A nanobody against fungal non-histone chromosomal protein 6

Our starting design is a nanobody that lays its third binding loop, CDR3, across the helices of fungal non-histone chromosomal protein 6, while CDR1 and CDR2 meet a basic loop beside them. Every structure and every effect on binding here is a computed estimate, and nothing has been measured.

The target sequence is MPKEESAPRARRTRAPTKGRKKDPNAPKRPMTAYMYYANEKREPTKTEFPDLGFGDVHKKIGERWKALSADDKKPYEEKAAADKKRYEDAKAAYKAEA

The starting nanobody is EVQLVESGGGLVEAGGSLRLSCVASGLDFDEYSMAWFRQVPGQEREFVSHIDVEDGSTYYADSVKGRFTISRDNAKNAMYLQMNELKPDDTAVYYCAATELYNIIPILESFYLFWGQGTQVTVSS

This is the structural model for those sequences.
Amino acid sequence: MPKEESAPRARRTRAPTKGRKKDPNAPKRPMTAYMYYANEKREPTKTEFPDLGFGDVHKKIGERWKALSADDKKPYEEKAAADKKRYEDAKAAYKAEA
Amino acid sequence: EVQLVESGGGLVEAGGSLRLSCVASGLDFDEYSMAWFRQVPGQEREFVSHIDVEDGSTYYADSVKGRFTISRDNAKNAMYLQMNELKPDDTAVYYCAATELYNIIPILESFYLFWGQGTQVTVSS
Repeated sequence: MPKEESAPRARRTRAPTKGRKKDPNAPKRPMTAYMYYANEKREPTKTEFPDLGFGDVHKKIGERWKALSADDKKPYEEKAAADKKRYEDAKAAYKAEA
Repeated sequence: EVQLVESGGGLVEAGGSLRLSCVASGLDFDEYSMAWFRQVPGQEREFVSHIDVEDGSTYYADSVKGRFTISRDNAKNAMYLQMNELKPDDTAVYYCAATELYNIIPILESFYLFWGQGTQVTVSS
């Protein structure tokens, strides 16, 4: 089916308007501590277990995260806190421009 | 107050189909990745499927891959699970769950912040 008219209006039930998902000025979502950990561990874990499928790699990373001590999680939590501040500042600036 | 409300459960014969729905309120739905878990009494919750908030990618546990389909409709604040070719082993309470994590697949239940009350699915042989 051909696409209908141009993108729906922005207020249209907060539909994930296609342009909204691609608004270059919208702030990027904040990363959590686990996301920093998972991004760091993805390639090493694939190398360590080359026969694991995509989902099993993610499961292994998640299990290892849960087994980390609070001290070992702390560097990732610090990164997440800094990114949350970045996001909140950017979001305030973005709303002021609107 | 955040609420996730599942519906669509019931009794179905093996080989049949059901479609579960999860409707969210009290949260900004398009900021959350969503998942389905299921639980048999006396067991821990088992991951079933996940749909990512950022790119809409989907992931399925091996036991349901090819039979179940997760989808979401942000305009309706809703997530769905189409369950085909149901087996007695699919009998469980099904829960929807929400997480802020994106571009990753959080398999463990501890990664999910909000949970629904559950809907019973019973598959008879």

Residues are numbered straight along each chain, without an antibody scheme. The binder's Asp30 forms a salt bridge with target Arg20, and its Glu31 and Glu54 do so with target Arg29. The largely hydrophobic CDR3 runs from target Tyr34 and Met35 across to Phe54, His58 and Lys66. Each candidate makes swaps in the baseline, meaning the best binder so far.

We begin with Ile105 to Leu, and the predicted interface becomes stronger. Both side chains rest against target Phe54 and His58, though the binder moves a little. Leucine branches farther from the backbone, which may suit these rings better. It joins the baseline.

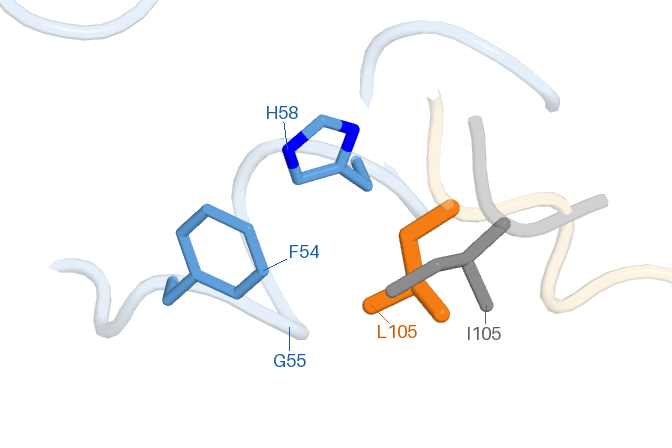
Ile105 to Leu beside target Phe54 and His58, with the old side chain gray, the new one orange and target residues blue. These views use one predicted model apiece and draw its polar contacts as dashes; some don't hold up in repeat predictions, and the text doesn't count them.

Next come Leu101 to Tyr and Tyr102 to Gly, which sharply reduce predicted binding. Tyr102 had lain against target Arg29 and Met35 and hydrogen-bonded to the Arg29 backbone. The new Tyr101 takes over that job, but in a different binding orientation, giving up leucine's contacts with target Thr32 and Tyr34. Gly102 only grazes target Asn39. One tyrosine apparently cannot cover both sites.

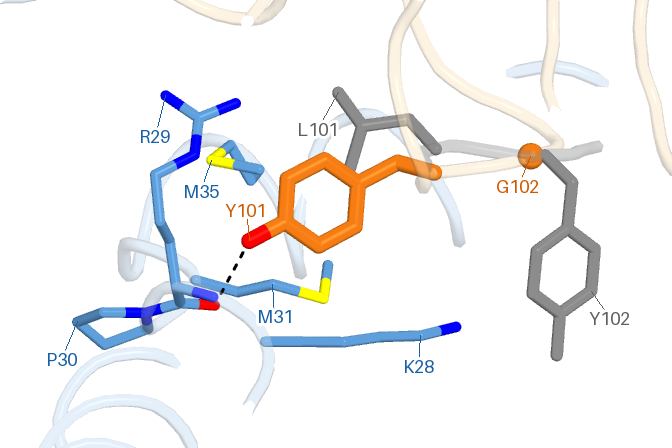
Leu101 to Tyr and Tyr102 to Gly near target Arg29, Met31 and Met35, with the old binder laid onto the new pose.

With Glu31 to Gln and Leu108 to Glu, computed affinity comes out far behind, and there is no reliable placement of the binder. In the baseline, Glu31 only brushes target Arg29, while Leu108 lies against target Lys59, Gly62 and Glu63. Putting an acid beside Glu63 could be costly, but the swaps are not separated.

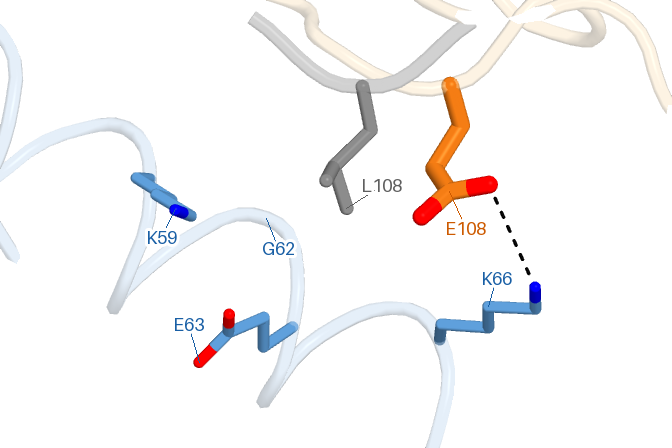
Leu108 to Glu among target Lys59, Gly62, Glu63 and Lys66.

Were the binder to take on Leu105 to Ser, we would expect a large loss of binding. The modelled complex becomes uncertain, plausibly because a small hydroxyl side chain cannot cover target Phe54 and His58 as leucine does.

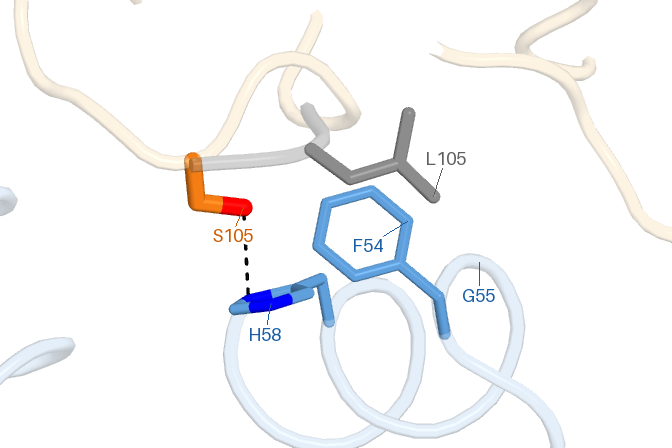
Leu105 to Ser beside target Phe54 and His58.

The Ile107 to Ala candidate is modelled as a badly compromised binder, with no dependable position on the target. Isoleucine sits against target Lys59, whose long hydrocarbon stem offers a nonpolar surface. Alanine is probably too short to use it.

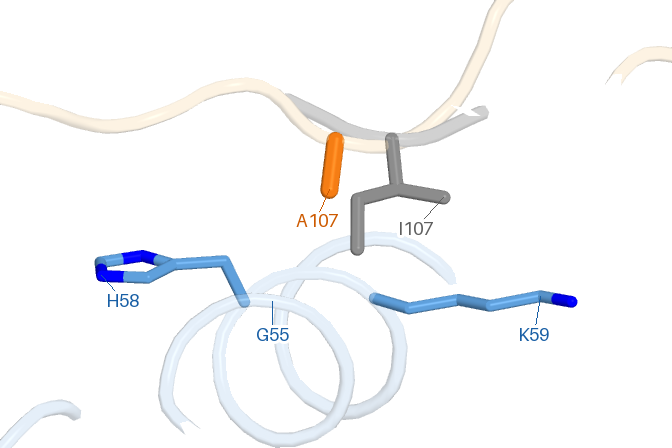
Ile107 to Ala near target His58 and Lys59.

If you swap Gly56 to Ala and Phe111 to Leu, predicted binding goes up greatly. Position 56 makes no lasting contact either way. Phe111 touched target Tyr34, Gly62 and Trp65, and leucine keeps only Tyr34, so the contacts do not explain the gain. Both swaps are carried forward.

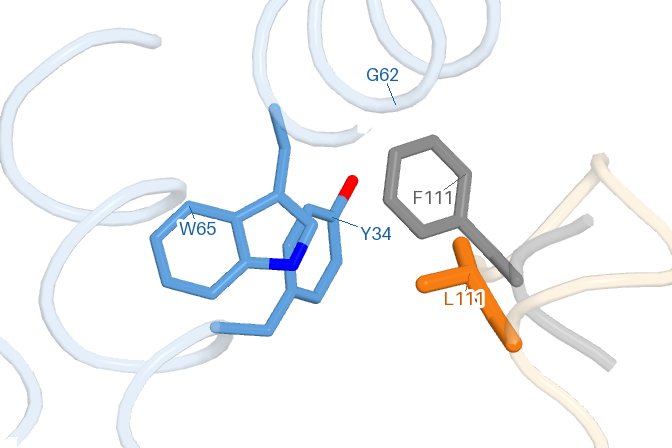
Phe111 to Leu near target Tyr34, Gly62 and Trp65.

Under Glu54 to Ser and Leu108 to Pro, the predicted interface becomes much weaker, and its geometry is uncertain. Serine cannot keep the salt bridge to target Arg29. Proline constrains the backbone and replaces the leucine lying against target Lys59, Gly62 and Glu63. Either could be responsible.

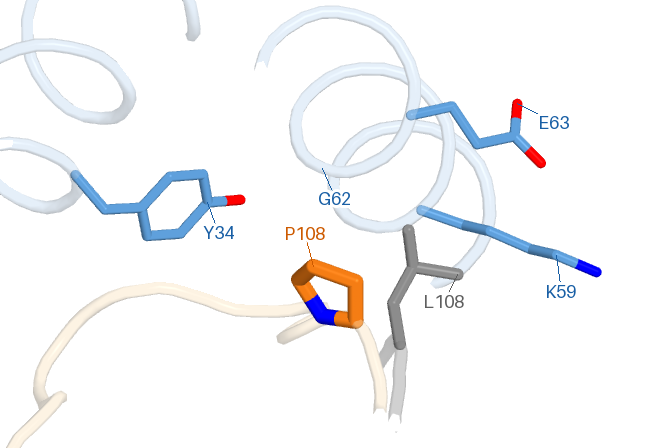
Leu108 to Pro near target Lys59, Gly62 and Glu63, with the variant laid onto the earlier design's pose.

Swapping Glu54 to Asp and Ala56 to Gly does essentially nothing to computed binding, so the baseline stands. The shorter acid still bridges to target Arg29, and position 56 still has no steady partner. Since glycine returns without evident cost, Leu111 looks the likelier source of the earlier gain.

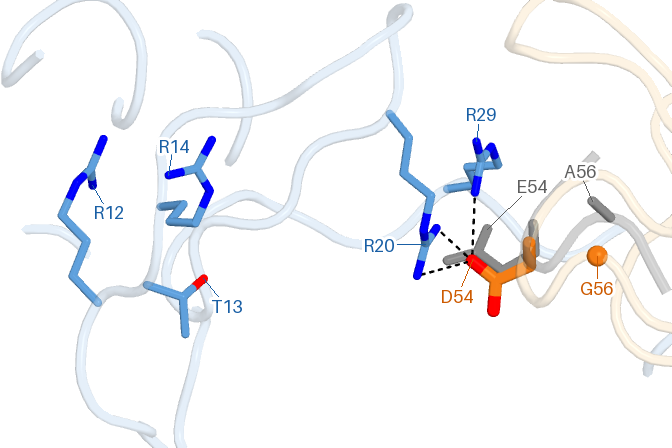
Glu54 to Asp and Ala56 to Gly, with target Arg14, Arg20 and Arg29.

For Glu54 to Lys with Ala56 to Ser, predicted affinity falls far behind, and no trustworthy complex emerges. Ala56 had no regular contact to lose, whereas lysine puts a positive charge where an acid paired with target Arg29. Repulsion is a reasonable suspicion.

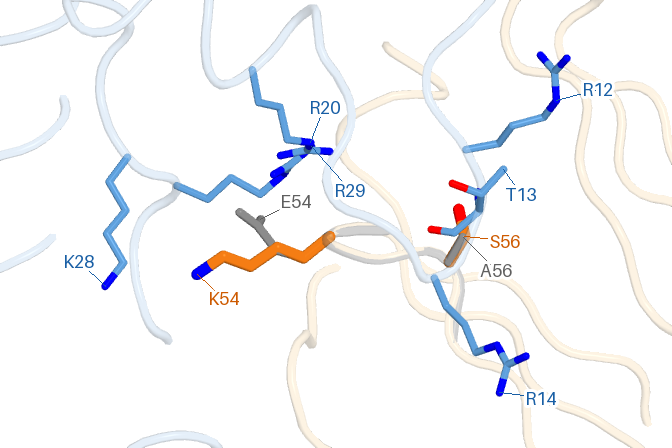
Glu54 to Lys and Ala56 to Ser near target Arg20 and Arg29, with the variant laid onto the earlier design's pose.

Making Ala56 to Ser alone would bring no real change in expected binding, and we keep alanine. Neither side chain engages the target consistently. That points to Lys54 as the cause of the previous loss.

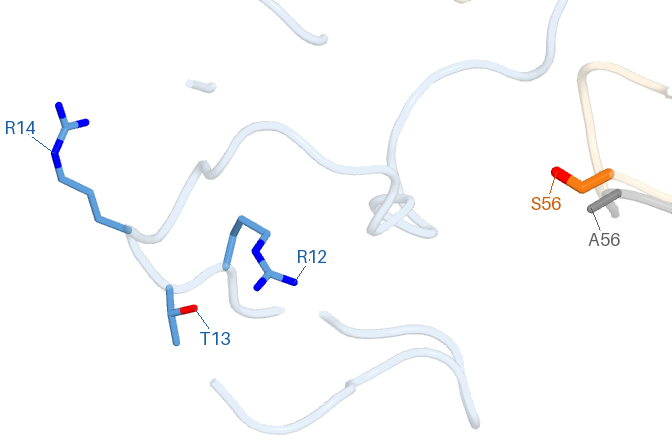
Ala56 to Ser, with target Arg12, Thr13 and Arg14.

Leu108 to Trp gives a much poorer binder in the prediction, one that cannot be placed with confidence. Leucine fits against the target helix at Lys59, Gly62 and Glu63. Tryptophan is hydrophobic too, so its bulk or shape is the likely problem.

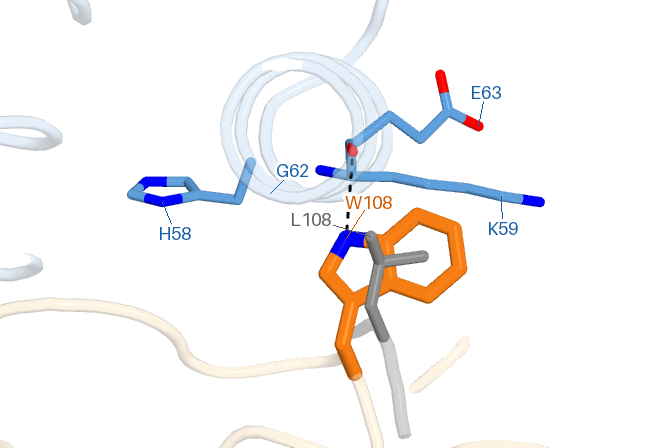
Leu108 to Trp against target Lys59, Gly62 and Glu63.

Swap Asn103 to Asp and Ser110 to Gly, and computed binding goes down. Asp103 keeps a faint contact with target Arg42 and brushes Lys28, while Gly110 loses serine's slight touch on target Lys66. The binder also moves: its Tyr102 gains target Lys28, but its Asp30 and Val53 let go of target Arg29, which may account for the decline.

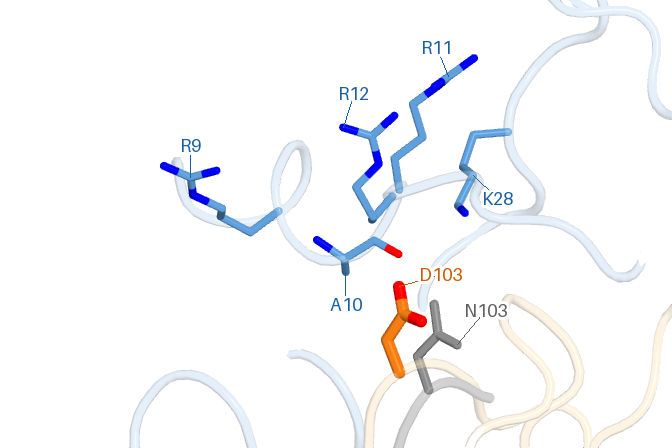
Asn103 to Asp, with target Arg11, Arg12 and Lys28.

Under Leu101 to Phe and Ile107 to Thr, the modelled interface weakens greatly. Phenylalanine keeps leucine's partners, target Thr32, Tyr34 and Met35. Threonine trades isoleucine's firm contact with target Lys59 for glancing ones there and at Gly55 and His58. As the binder shifts, its Tyr59 loses a hydrogen bond to the backbone of target Gly55. The loss echoes Ala107, though phenylalanine may contribute.

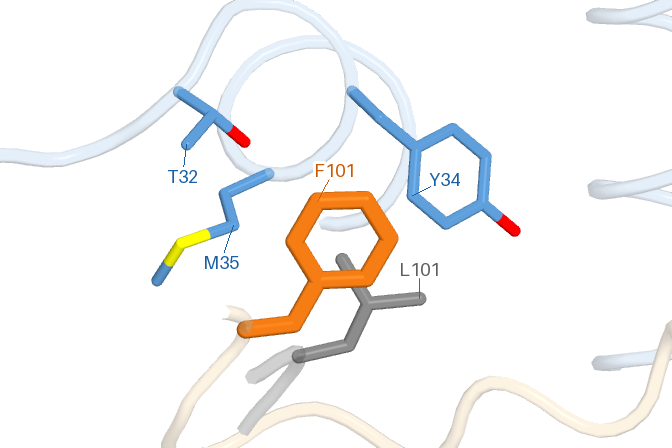
Leu101 to Phe beside target Thr32, Tyr34 and Met35.

Pairing Tyr59 to Asn with Leu101 to Phe cuts predicted binding severely and leaves the arrangement unresolved. The binder's Tyr59 had supplied that hydrogen bond and covered target Phe54 and Gly55, a reach asparagine probably lacks. Phe101 again replaces the leucine by target Tyr34 and Met35, so we cannot divide the blame.

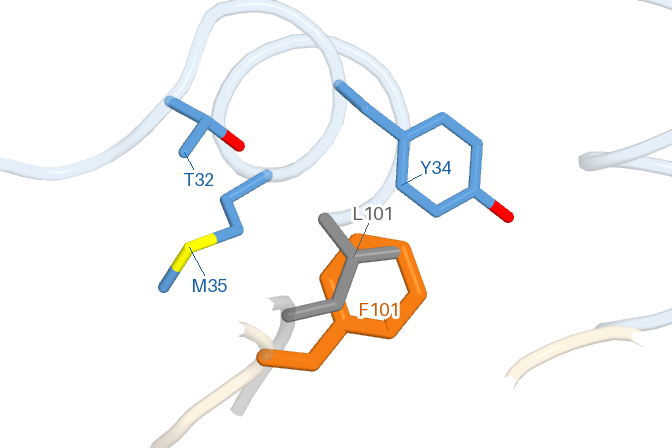
Leu101 to Phe, with target Thr32, Tyr34 and Met35.

With Asp30 to Tyr, expected affinity comes out even, and the baseline is unchanged. The ring adds a contact with target Arg20, and the backbone hydrogen bond to target Arg29 survives. A bond made through the backbone may explain why such different side chains serve equally.

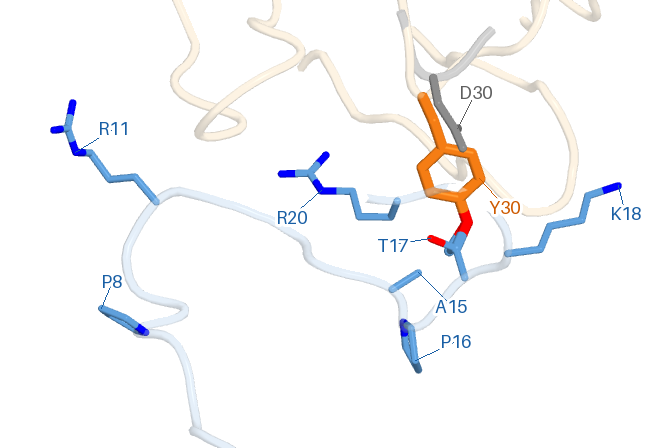
Asp30 to Tyr near target Lys18 and Arg20.

Were we to swap Glu100 to Lys and Leu101 to Val, the predicted result would be better binding. Lys100 lightly touches target Thr32, as glutamate did, and now Met35 too. Valine keeps target Tyr34 and Met35 but releases Thr32, and the binder's Ile104 leaves Tyr34 as the complex adjusts. These contacts offer no clear explanation, and the pair enters the baseline together.

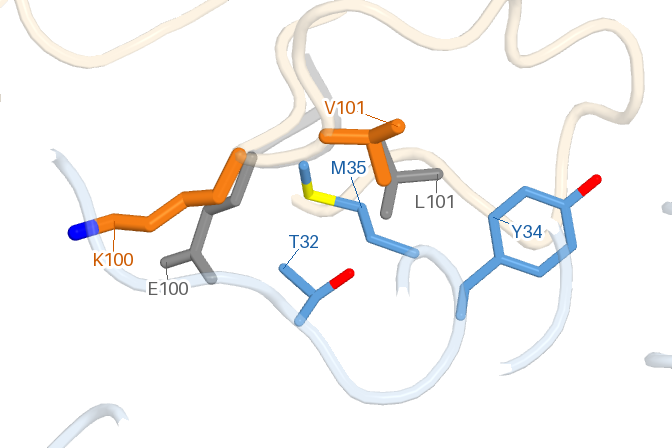
Glu100 to Lys and Leu101 to Val near target Thr32, Tyr34 and Met35.

The Glu31 to Asp candidate is computed to bind about as well as the baseline, and is not kept. Glutamate skims target Arg29 and Tyr87; aspartate, with the binder slightly repositioned, skims only Arg29. There seems to have been little to lose by shortening this acid.

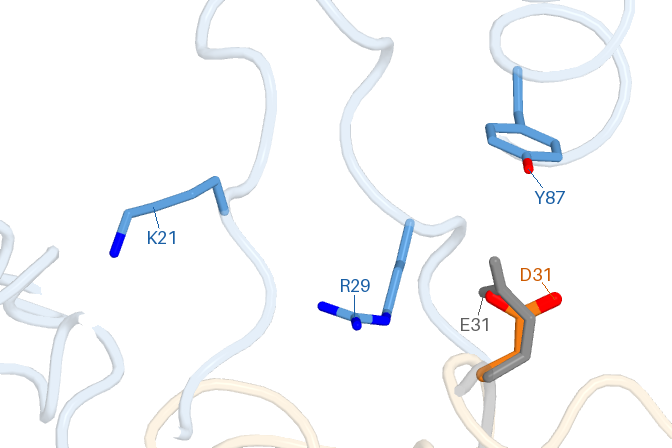
Glu31 to Asp near target Arg29 and Tyr87.

If you make Leu105 to Ile and Ile107 to Ala, predicted binding drops steeply. Position 105 keeps target Phe54 but loses His58, and Ala107 gives up both His58 and Lys59. The binder's Ile104 moves from target Ala38 to Tyr34 and His58, while its Tyr59 loses target Phe54 and its Leu108 loses target Glu63. Shortening position 107 again seems costly.

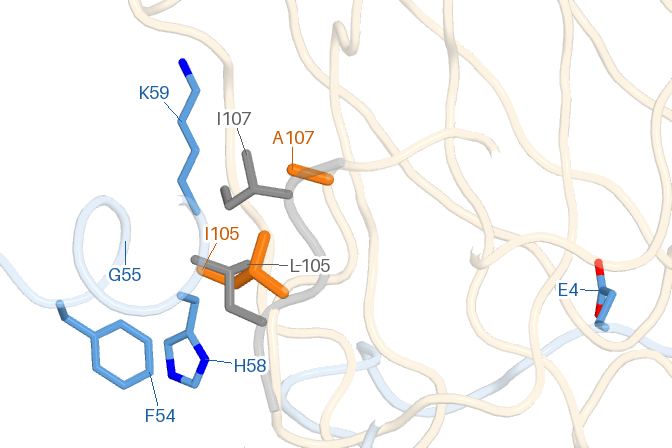
Leu105 to Ile and Ile107 to Ala near target Phe54, His58 and Lys59.

Under Leu105 to Ile alone, the predicted interface becomes weaker, though less drastically. Target Phe54 and His58 remain in contact as the binder shifts. This supports a shape preference for leucine, and suggests that Ala107 deepened the preceding loss.

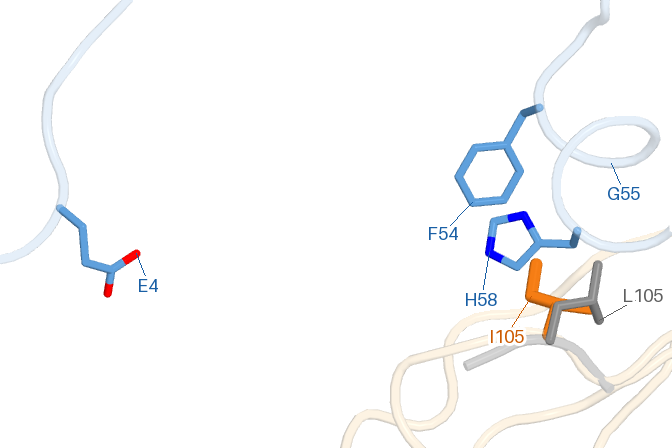
Leu105 to Ile beside target Phe54 and His58.

The best design overall therefore carries Gly56 to Ala, Glu100 to Lys, Leu101 to Val, Ile105 to Leu and Phe111 to Leu. Its interface is modelled with confidence, and it is predicted to bind far better than the start.

Its sequence is EVQLVESGGGLVEAGGSLRLSCVASGLDFDEYSMAWFRQVPGQEREFVSHIDVEDASTYYADSVKGRFTISRDNAKNAMYLQMNELKPDDTAVYYCAATKVYNILPILESLYLFWGQGTQVTVSS

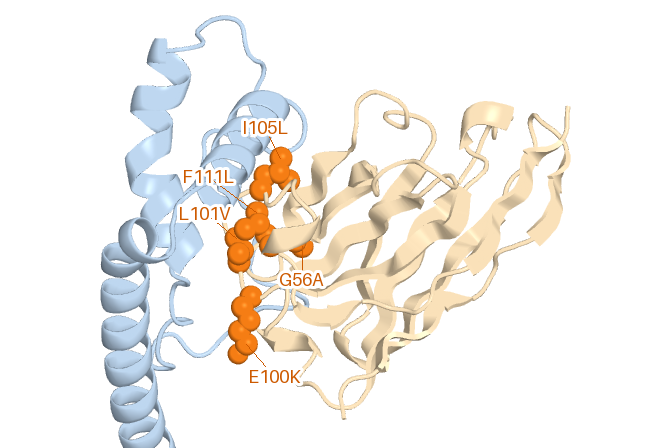
The whole final complex, with the target pale blue, the binder pale orange and the side chains that differ from the start as orange spheres.

So what does this target want? The predictions favor aliphatic side chains of moderate size along CDR3: Leu105 against target Phe54 and His58, Ile107 against target His58 and Lys59, and Leu108 against target Gly62 and Glu63. Around target Tyr34 and Met35 they favor the binder's Val101 and Leu111, though each arrived with another swap, and its Ile104 stays against target Met35 and Ala38.

They also favor an acid of either length at binder position 54, facing target Arg29, and keeping the binder's Tyr102 and Tyr59, which combine ring contacts with hydrogen bonds to the target backbone. Binder positions 30, 31 and 56 tolerate the modest range explored. On these predictions, avoid lysine at 54, serine at 105, alanine at 107 and tryptophan at 108, and be wary of aromatics at 101, threonine at 107 and glutamate or proline at 108, which fared poorly but appeared only in pairs.